# Shaping an antibody interface for a bacterial carrier domain

The target is a bacterial carrier domain-containing protein, possibly just one domain of it: MRETNLDPAIKAIFGQVFEVRPEEITNQTRRGDLERWDSLGHLVLLEALREEFRIEIEPEQALEMETVGDVKRVVTTLLNEKDSR

The starting binder is an antibody Fv, with each chain numbered sequentially: VH: EVQLQESGPSLVKPSQTLSLTCSVTGDSITSGSSSWIRKFPGNKLEYMGYIRASGGTGYHPSLKSRISITRDTSKNQYYLQLNSVTTEDTATYYCARYLLEYWGQGTSVTVSS VL: DIVLTQSPATLSVTPGDSVSLSCRASQSVYESLHWYQQKSHESPRLLIKYASILESGIPSRFSGSGSGTDFTLSINSVETEDFGMYFCQQRNYWSSTFGGGTKLEIK

Every structure and outcome here reflects a computer model's picture of the interface, and none comes from an experiment.

## The third loops and the surface around target E52

The first variant combines Y to S at heavy position 98, in CDR-H3, with N to H at light position 92 and W to N at light position 94, both in CDR-L3. Predicted binding is reduced. In the starting design, heavy Y98 rests against target R54, while light N92 and W94 only graze target Q16 and V44, respectively. The variant has no reliable pose. Losing the tyrosine ring is a plausible cause, but the mutations cannot be separated. The starting design remains the parent, the best design so far and the base for the next variant.

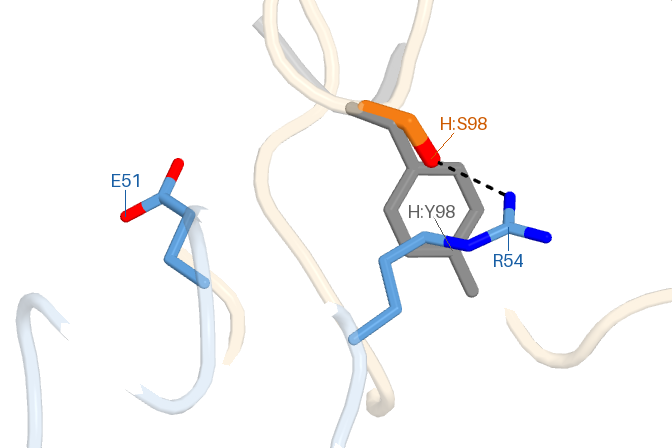
Y to S at heavy position 98 beside target E51 and R54, with the old side chain gray, the new one orange and target residues blue. Throughout, dashed lines are the polar contacts of just the one model drawn; a bond that most other predictions lack is treated as absent in the text.

Next comes Y to K at light position 93, in CDR-L3. The modelled interaction gets weaker, so the tyrosine stays. Light Y93 lies against target I13 and Q16, with a backbone hydrogen bond to Q16 and a hydrogen bond to target E52. Lysine might seem a natural partner for that glutamate, yet the model cannot place this variant with confidence. A flexible, charged chain is probably a poor substitute for a broad ring here.

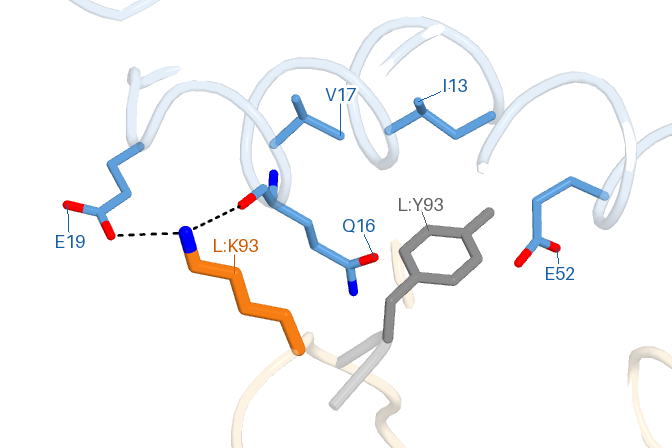
Y to K at light position 93, with target I13, Q16, V17, E19 and E52.

Pairing Y to T at light position 50, in CDR-L2, with R to Y at light position 91, in CDR-L3, gives a variant that is inferior by the score. In the parent, light Y50 covers target P8, A9 and A12 and hydrogen bonds to target E52. Light R91 forms a salt bridge with the same glutamate and a backbone hydrogen bond with target Q16. The new pose is uncertain, but removing both a ring and a positive charge likely leaves E52 poorly partnered. Neither mutation is kept.

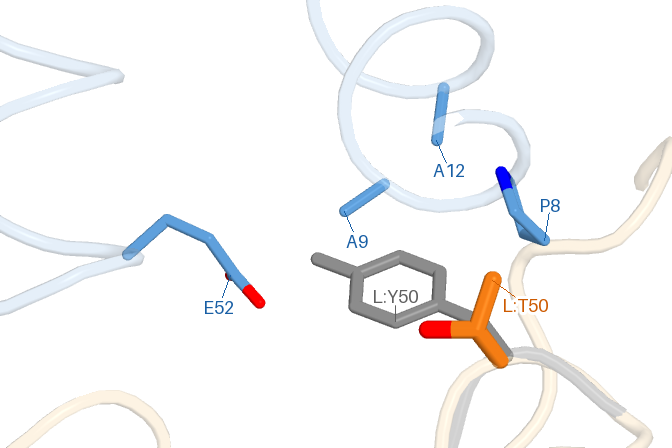
Y to T at light position 50, overlaid on the parent's pose near target P8, A9, A12 and E52.

Another variant joins S to V at heavy position 54, in CDR-H2, with N to G at light position 92 and Y to F at light position 93. Predicted binding is improved, and this becomes the parent. Heavy V54 brushes target E47 much as the serine does, and light G92 gives up a faint contact with target Q16. Light F93 still leans on Q16 but lacks the tyrosine's hydrogen bonds and its contact with target I13. These contacts do not explain the gain, though they suggest that the hydroxyl at light position 93 is dispensable in this combination.

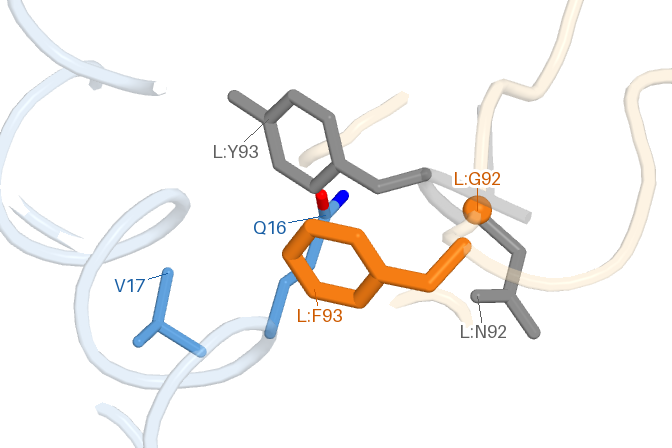
Y to F at light position 93 and N to G at light position 92 near target Q16 and V17, with the old binder overlaid on the new pose.

## Rings and salt bridges across both chains

R to K at heavy position 52, in CDR-H2, comes together with Y to V at light position 50 and I to K at light position 53, in CDR-L2. The modelled interaction gets much weaker, and the parent stands. Heavy R52 forms a salt bridge with target E47, light Y50 spans the patch from target P8 to A12, and light I53 skims target N5 and P8. No dependable pose emerges for the variant. Lysine preserves arginine's charge but not its geometry, and valine has neither tyrosine's reach nor its hydroxyl, so several causes are possible.

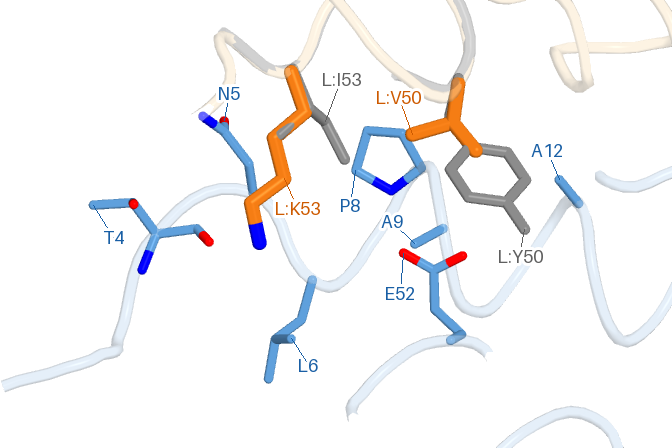
Y to V at light position 50 and I to K at light position 53, overlaid on the parent's pose near target N5, P8, A9, A12 and E52.

The next combination is E to L at heavy position 101, in CDR-H3, Y to N at light position 30, in CDR-L1, and I to F at light position 53. It is far inferior by the score and is set aside. The parent's heavy E101 pairs with the positive charge of target R54, light Y30 sits against target P22, and light I53 makes only glancing contact. Leucine cannot form a salt bridge, and asparagine offers a proline little surface. Either could matter, but the variant's placement is too uncertain to say.

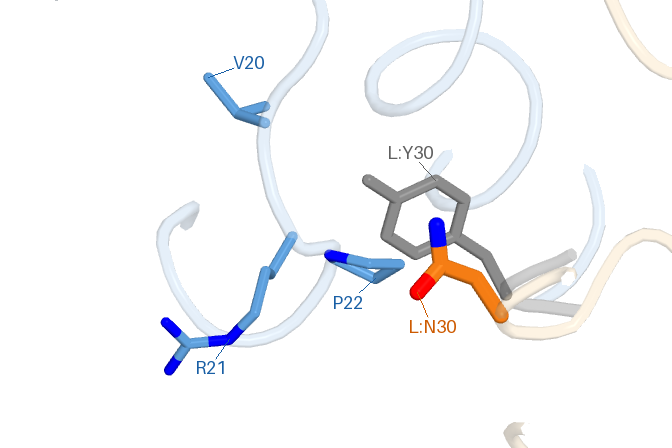
Y to N at light position 30, overlaid on the parent's pose beside target V20, R21 and P22.

With E to D at heavy position 101 alone, predicted binding is reduced. Aspartate retains the salt bridge to target R54, and heavy A53 even gains packing and a backbone hydrogen bond with target E47. The contacts therefore offer no clear reason for the decline. Perhaps the shorter side chain reaches the arginine with less favorable geometry. The parent keeps its glutamate.

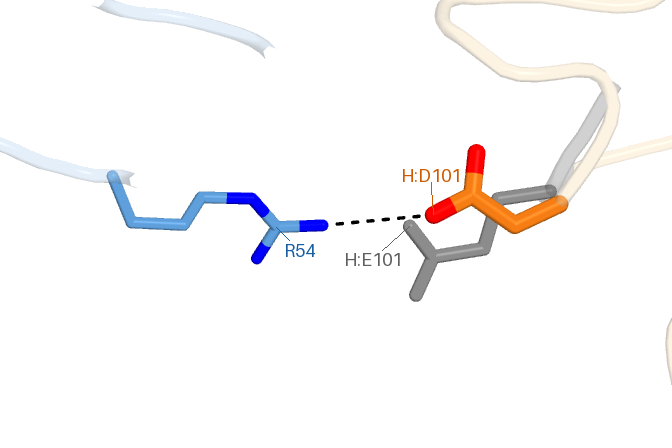
E to D at heavy position 101 beside target R54, with the old binder overlaid on the new pose.

Y to V at heavy position 102, in CDR-H3, is tried with F to L at light position 93 and W to V at light position 94. Predicted binding is sharply reduced, and none is carried forward. In the parent, heavy Y102 both lies against target R54 and hydrogen bonds to it, light F93 meets target Q16, and light W94 has no consistent partner. Each mutation trades an aromatic ring for a smaller aliphatic group, and the model no longer settles on a pose. Lost ring surface is a reasonable guess at the cause.

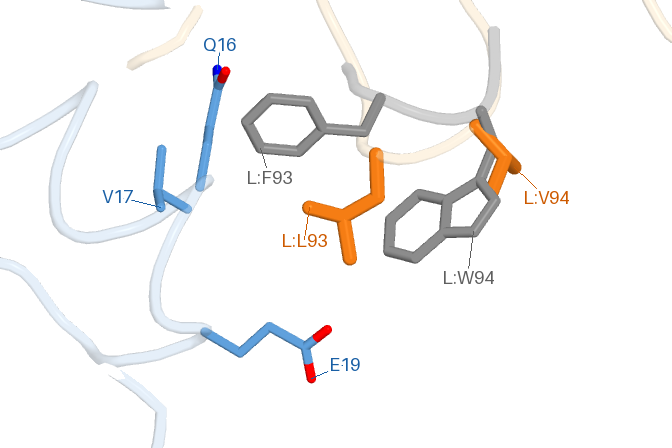
F to L at light position 93 and W to V at light position 94, overlaid on the parent's pose near target Q16, V17 and E19.

On its own, Y to M at light position 50 makes the modelled interaction much weaker. The tyrosine lays a flat face over the small, nonpolar side chains of target P8, A9 and A12 while its hydroxyl reaches target E52. Methionine is hydrophobic but flexible and cannot donate that hydrogen bond, and the variant has no trustworthy pose. This isolates light Y50 as important and suggests that its loss also hurts the earlier threonine and valine variants. The tyrosine stays.

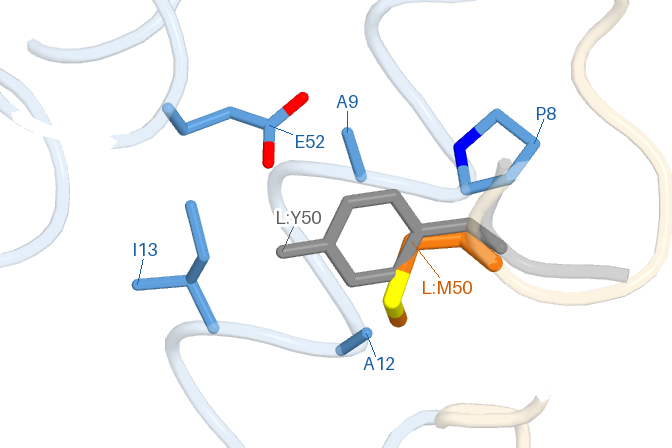
Y to M at light position 50, overlaid on the parent's pose with target P8, A9, A12, I13 and E52.

## CDR-H2 and CDR-L1

G to L at heavy position 56, in CDR-H2, is superior by the score and joins the parent. The glycine has no lasting contact with the target, whereas leucine just reaches target V44, on a helix that also carries L40. Elsewhere, heavy L99 gains a backbone hydrogen bond to target E51. The direct contact is light, so the benefit may come partly from covering nonpolar surface and partly from a shift in how the heavy chain sits.

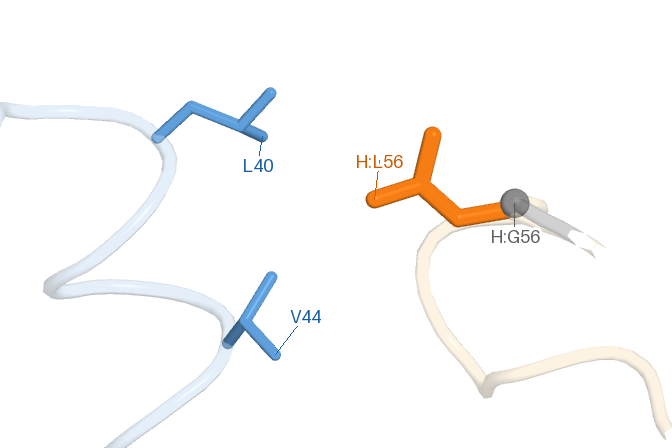
G to L at heavy position 56 near target L40 and V44, with the old binder overlaid on the new pose.

After S to G at light position 32, in CDR-L1, the modelled interaction gets weaker. The serine's slight touch on target A12 disappears. So do two features on the other chain: heavy Y98 against target R54, and the backbone hydrogen bond from heavy L99 to target E51. Glycine may loosen the loop enough to disturb the wider fit. The parent is unchanged.

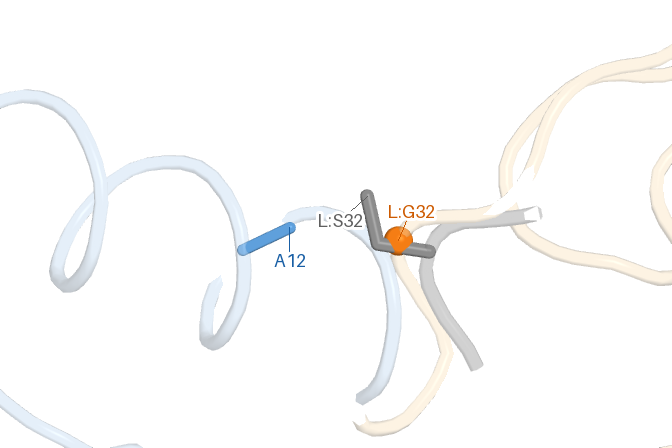
S to G at light position 32 beside target A12.

A further variant carries E to G at light position 31 and L to V at light position 33, both in CDR-L1, plus W to R at light position 94. Predicted binding is greatly reduced, and the set is dropped. Light G31 loses the glutamate's packing against target P8, while light position 33 has no regular target contact with either side chain. Where light W94 grazes target E19, arginine makes a salt bridge, but it also approaches the like charge of target R36. Light K49 gains a hydrogen bond to the backbone of target E52, yet light Y50 slips off P8 and heavy Y98 off target R54.

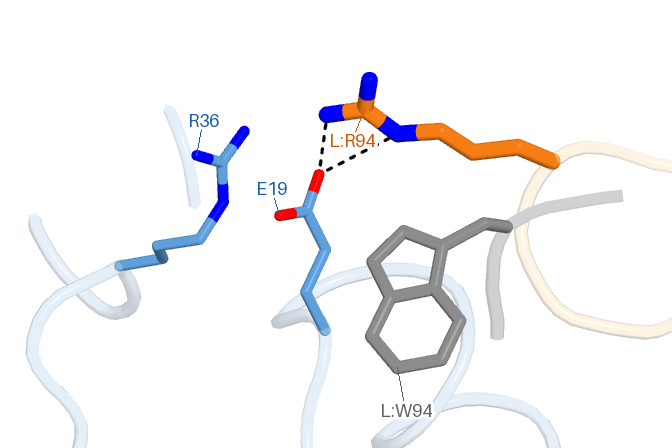
W to R at light position 94, with target E19 and R36.

Taking just E to G at light position 31 and L to V at light position 33 also gives a variant far inferior to the parent by the score. Target P8 again loses both light E31 and light Y50. Heavy Y98 leaves target R54, and heavy L99 loses its hydrogen bond to target E51, although heavy L56 settles against target L40. This pair, which is not kept, is thus enough for a large decline without arginine at light position 94. Light L33 may support the loop from within.

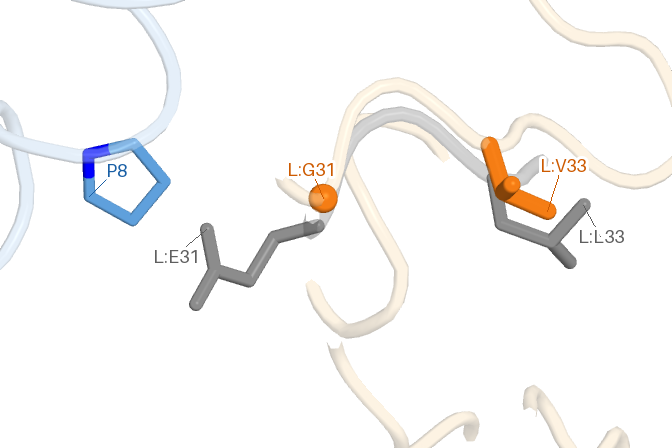
E to G at light position 31 and L to V at light position 33, near target P8.

## CDR-H3 and the base of CDR-L3

L to S at heavy position 99, in CDR-H3, accompanies S to I at light position 96, in CDR-L3. The modelled interaction gets stronger, and both enter the parent. Heavy L99 presses against target E51 and E52 and makes a backbone hydrogen bond to E51, which the serine only brushes. Light position 96 has no persistent target contact before or after. Heavy L56 gains packing with target L40, while light K49 loses a salt bridge to E52 and light Y50 loses its packing with target A12.

These changes do not readily account for the improvement. A small polar residue may suit the acidic neighbors better, or isoleucine may firm up the antibody's own packing, but neither mutation is tested alone.

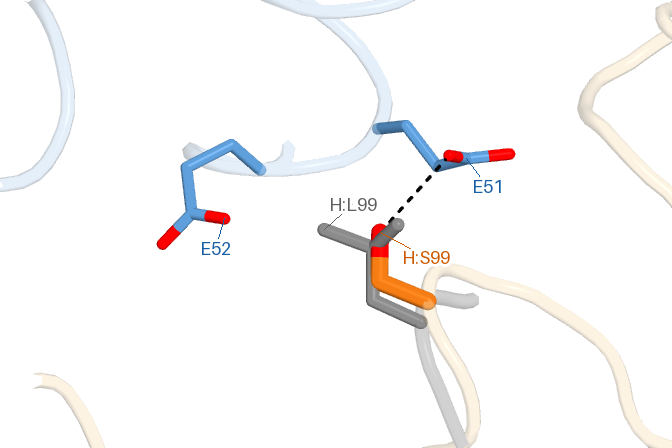
L to S at heavy position 99 beside target E51 and E52.

## CDR-L1 and the target's prolines

When E to G at light position 31 is made by itself, predicted binding is reduced. In the current parent, light E31 rests on target P8 and forms a salt bridge with target K11. Glycine keeps only a trace of the P8 contact. The salt bridge between heavy R52 and target E47 also goes, as does the packing of heavy Y98 with target R54 and of light Y30 with target E23. The glutamate is retained. The decline is smaller than with valine also at light position 33, although the parents differ and the comparison is imperfect.

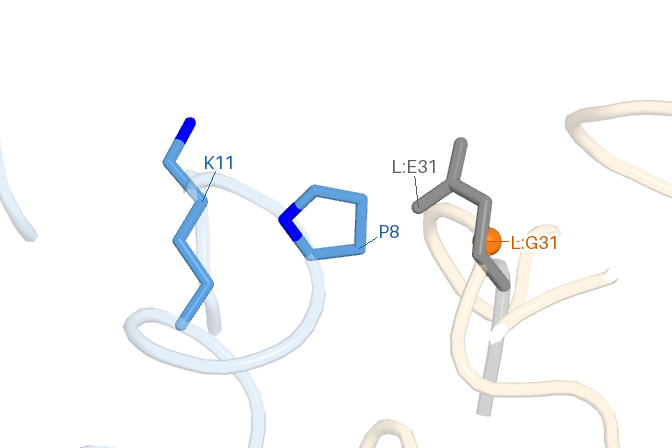
E to G at light position 31, with target P8 and K11.

Y to R at light position 30 leaves the modelled interaction much weaker. The parent's tyrosine lies across target P22 and E23 and hydrogen bonds to E23. Arginine could in principle pair with that glutamate, but the model finds no convincing placement for the variant. A ring against the proline may be worth more than a matching charge, and nearby target R21 could repel an arginine. Light Y30 stays.

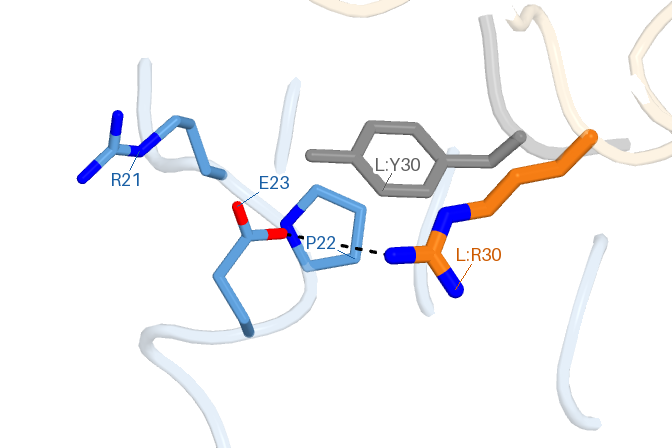
Y to R at light position 30, with target R21, P22 and E23.

The variant with E to L at light position 31 is inferior by the score and is not adopted. Leucine preserves the packing against target P8 but cannot make the salt bridge to target K11. Light Y30 gains contact with P8 and loses its hydrogen bond to target E23. New packing of heavy Y102 against target R54 and a restored salt bridge from light K49 to target E52 do not compensate. Since glycine and leucine both fall short, the negative charge probably matters here.

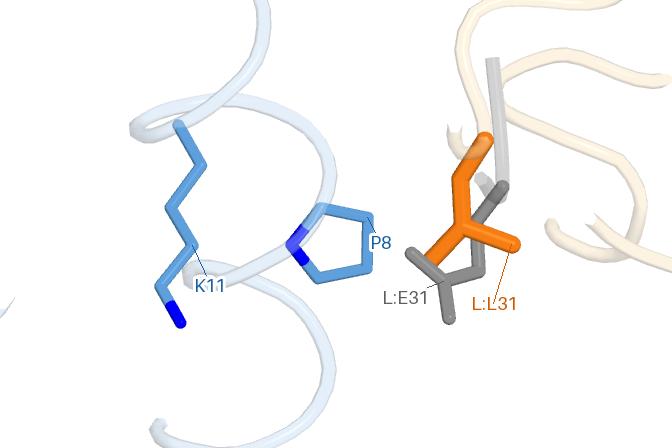
E to L at light position 31, with target P8 and K11.

## The whole interface

The best design overall is the last parent: VH: EVQLQESGPSLVKPSQTLSLTCSVTGDSITSGSSSWIRKFPGNKLEYMGYIRAVGLTGYHPSLKSRISITRDTSKNQYYLQLNSVTTEDTATYYCARYSLEYWGQGTSVTVSS VL: DIVLTQSPATLSVTPGDSVSLSCRASQSVYESLHWYQQKSHESPRLLIKYASILESGIPSRFSGSGSGTDFTLSINSVETEDFGMYFCQQRGFWSITFGGGTKLEIK

Its heavy chain carries S to V at position 54, G to L at position 56 and L to S at position 99. Its light chain carries N to G at position 92, Y to F at position 93 and S to I at position 96. Predicted binding is greatly improved over the start, and the model has moderate confidence in the interface.

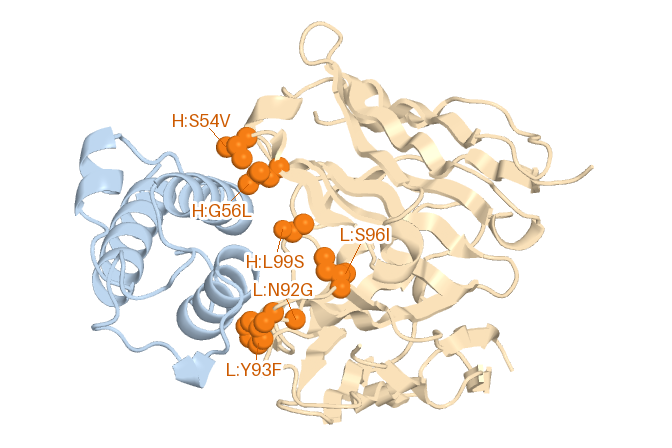
The final complex, with the target pale blue, the binder pale orange and side chains that differ from the start as orange spheres.

On the light chain, the predictions favor aromatic rings over the target's prolines, with hydroxyls that reach nearby glutamates. The clearest cases are light Y50, serving target P8, A9 and E52, and light Y30, serving target P22 and E23. A ring also seems preferred at light position 93, where phenylalanine ends up against target G15. Light W94 lies along target E19, V20 and R21, though it is never mutated alone.

Around these rings, the predictions favor complementary charges with enough reach: glutamate at light position 31 for target K11, and glutamate over aspartate at heavy position 101 for target R54, which heavy Y98 and Y102 also contact. Heavy R52 and light R91 pair with target E47 and E52, respectively, but their individual worth is untested, as is that of the hydrogen bonds from heavy S33 to target E51. At heavy position 56, leucine facing target L40 is favored over glycine.

The predictions argue against replacing light Y30 or Y50 with nonaromatic side chains, putting glycine at light position 31 or 32, and swapping a ring for a positive charge simply because a target glutamate is near.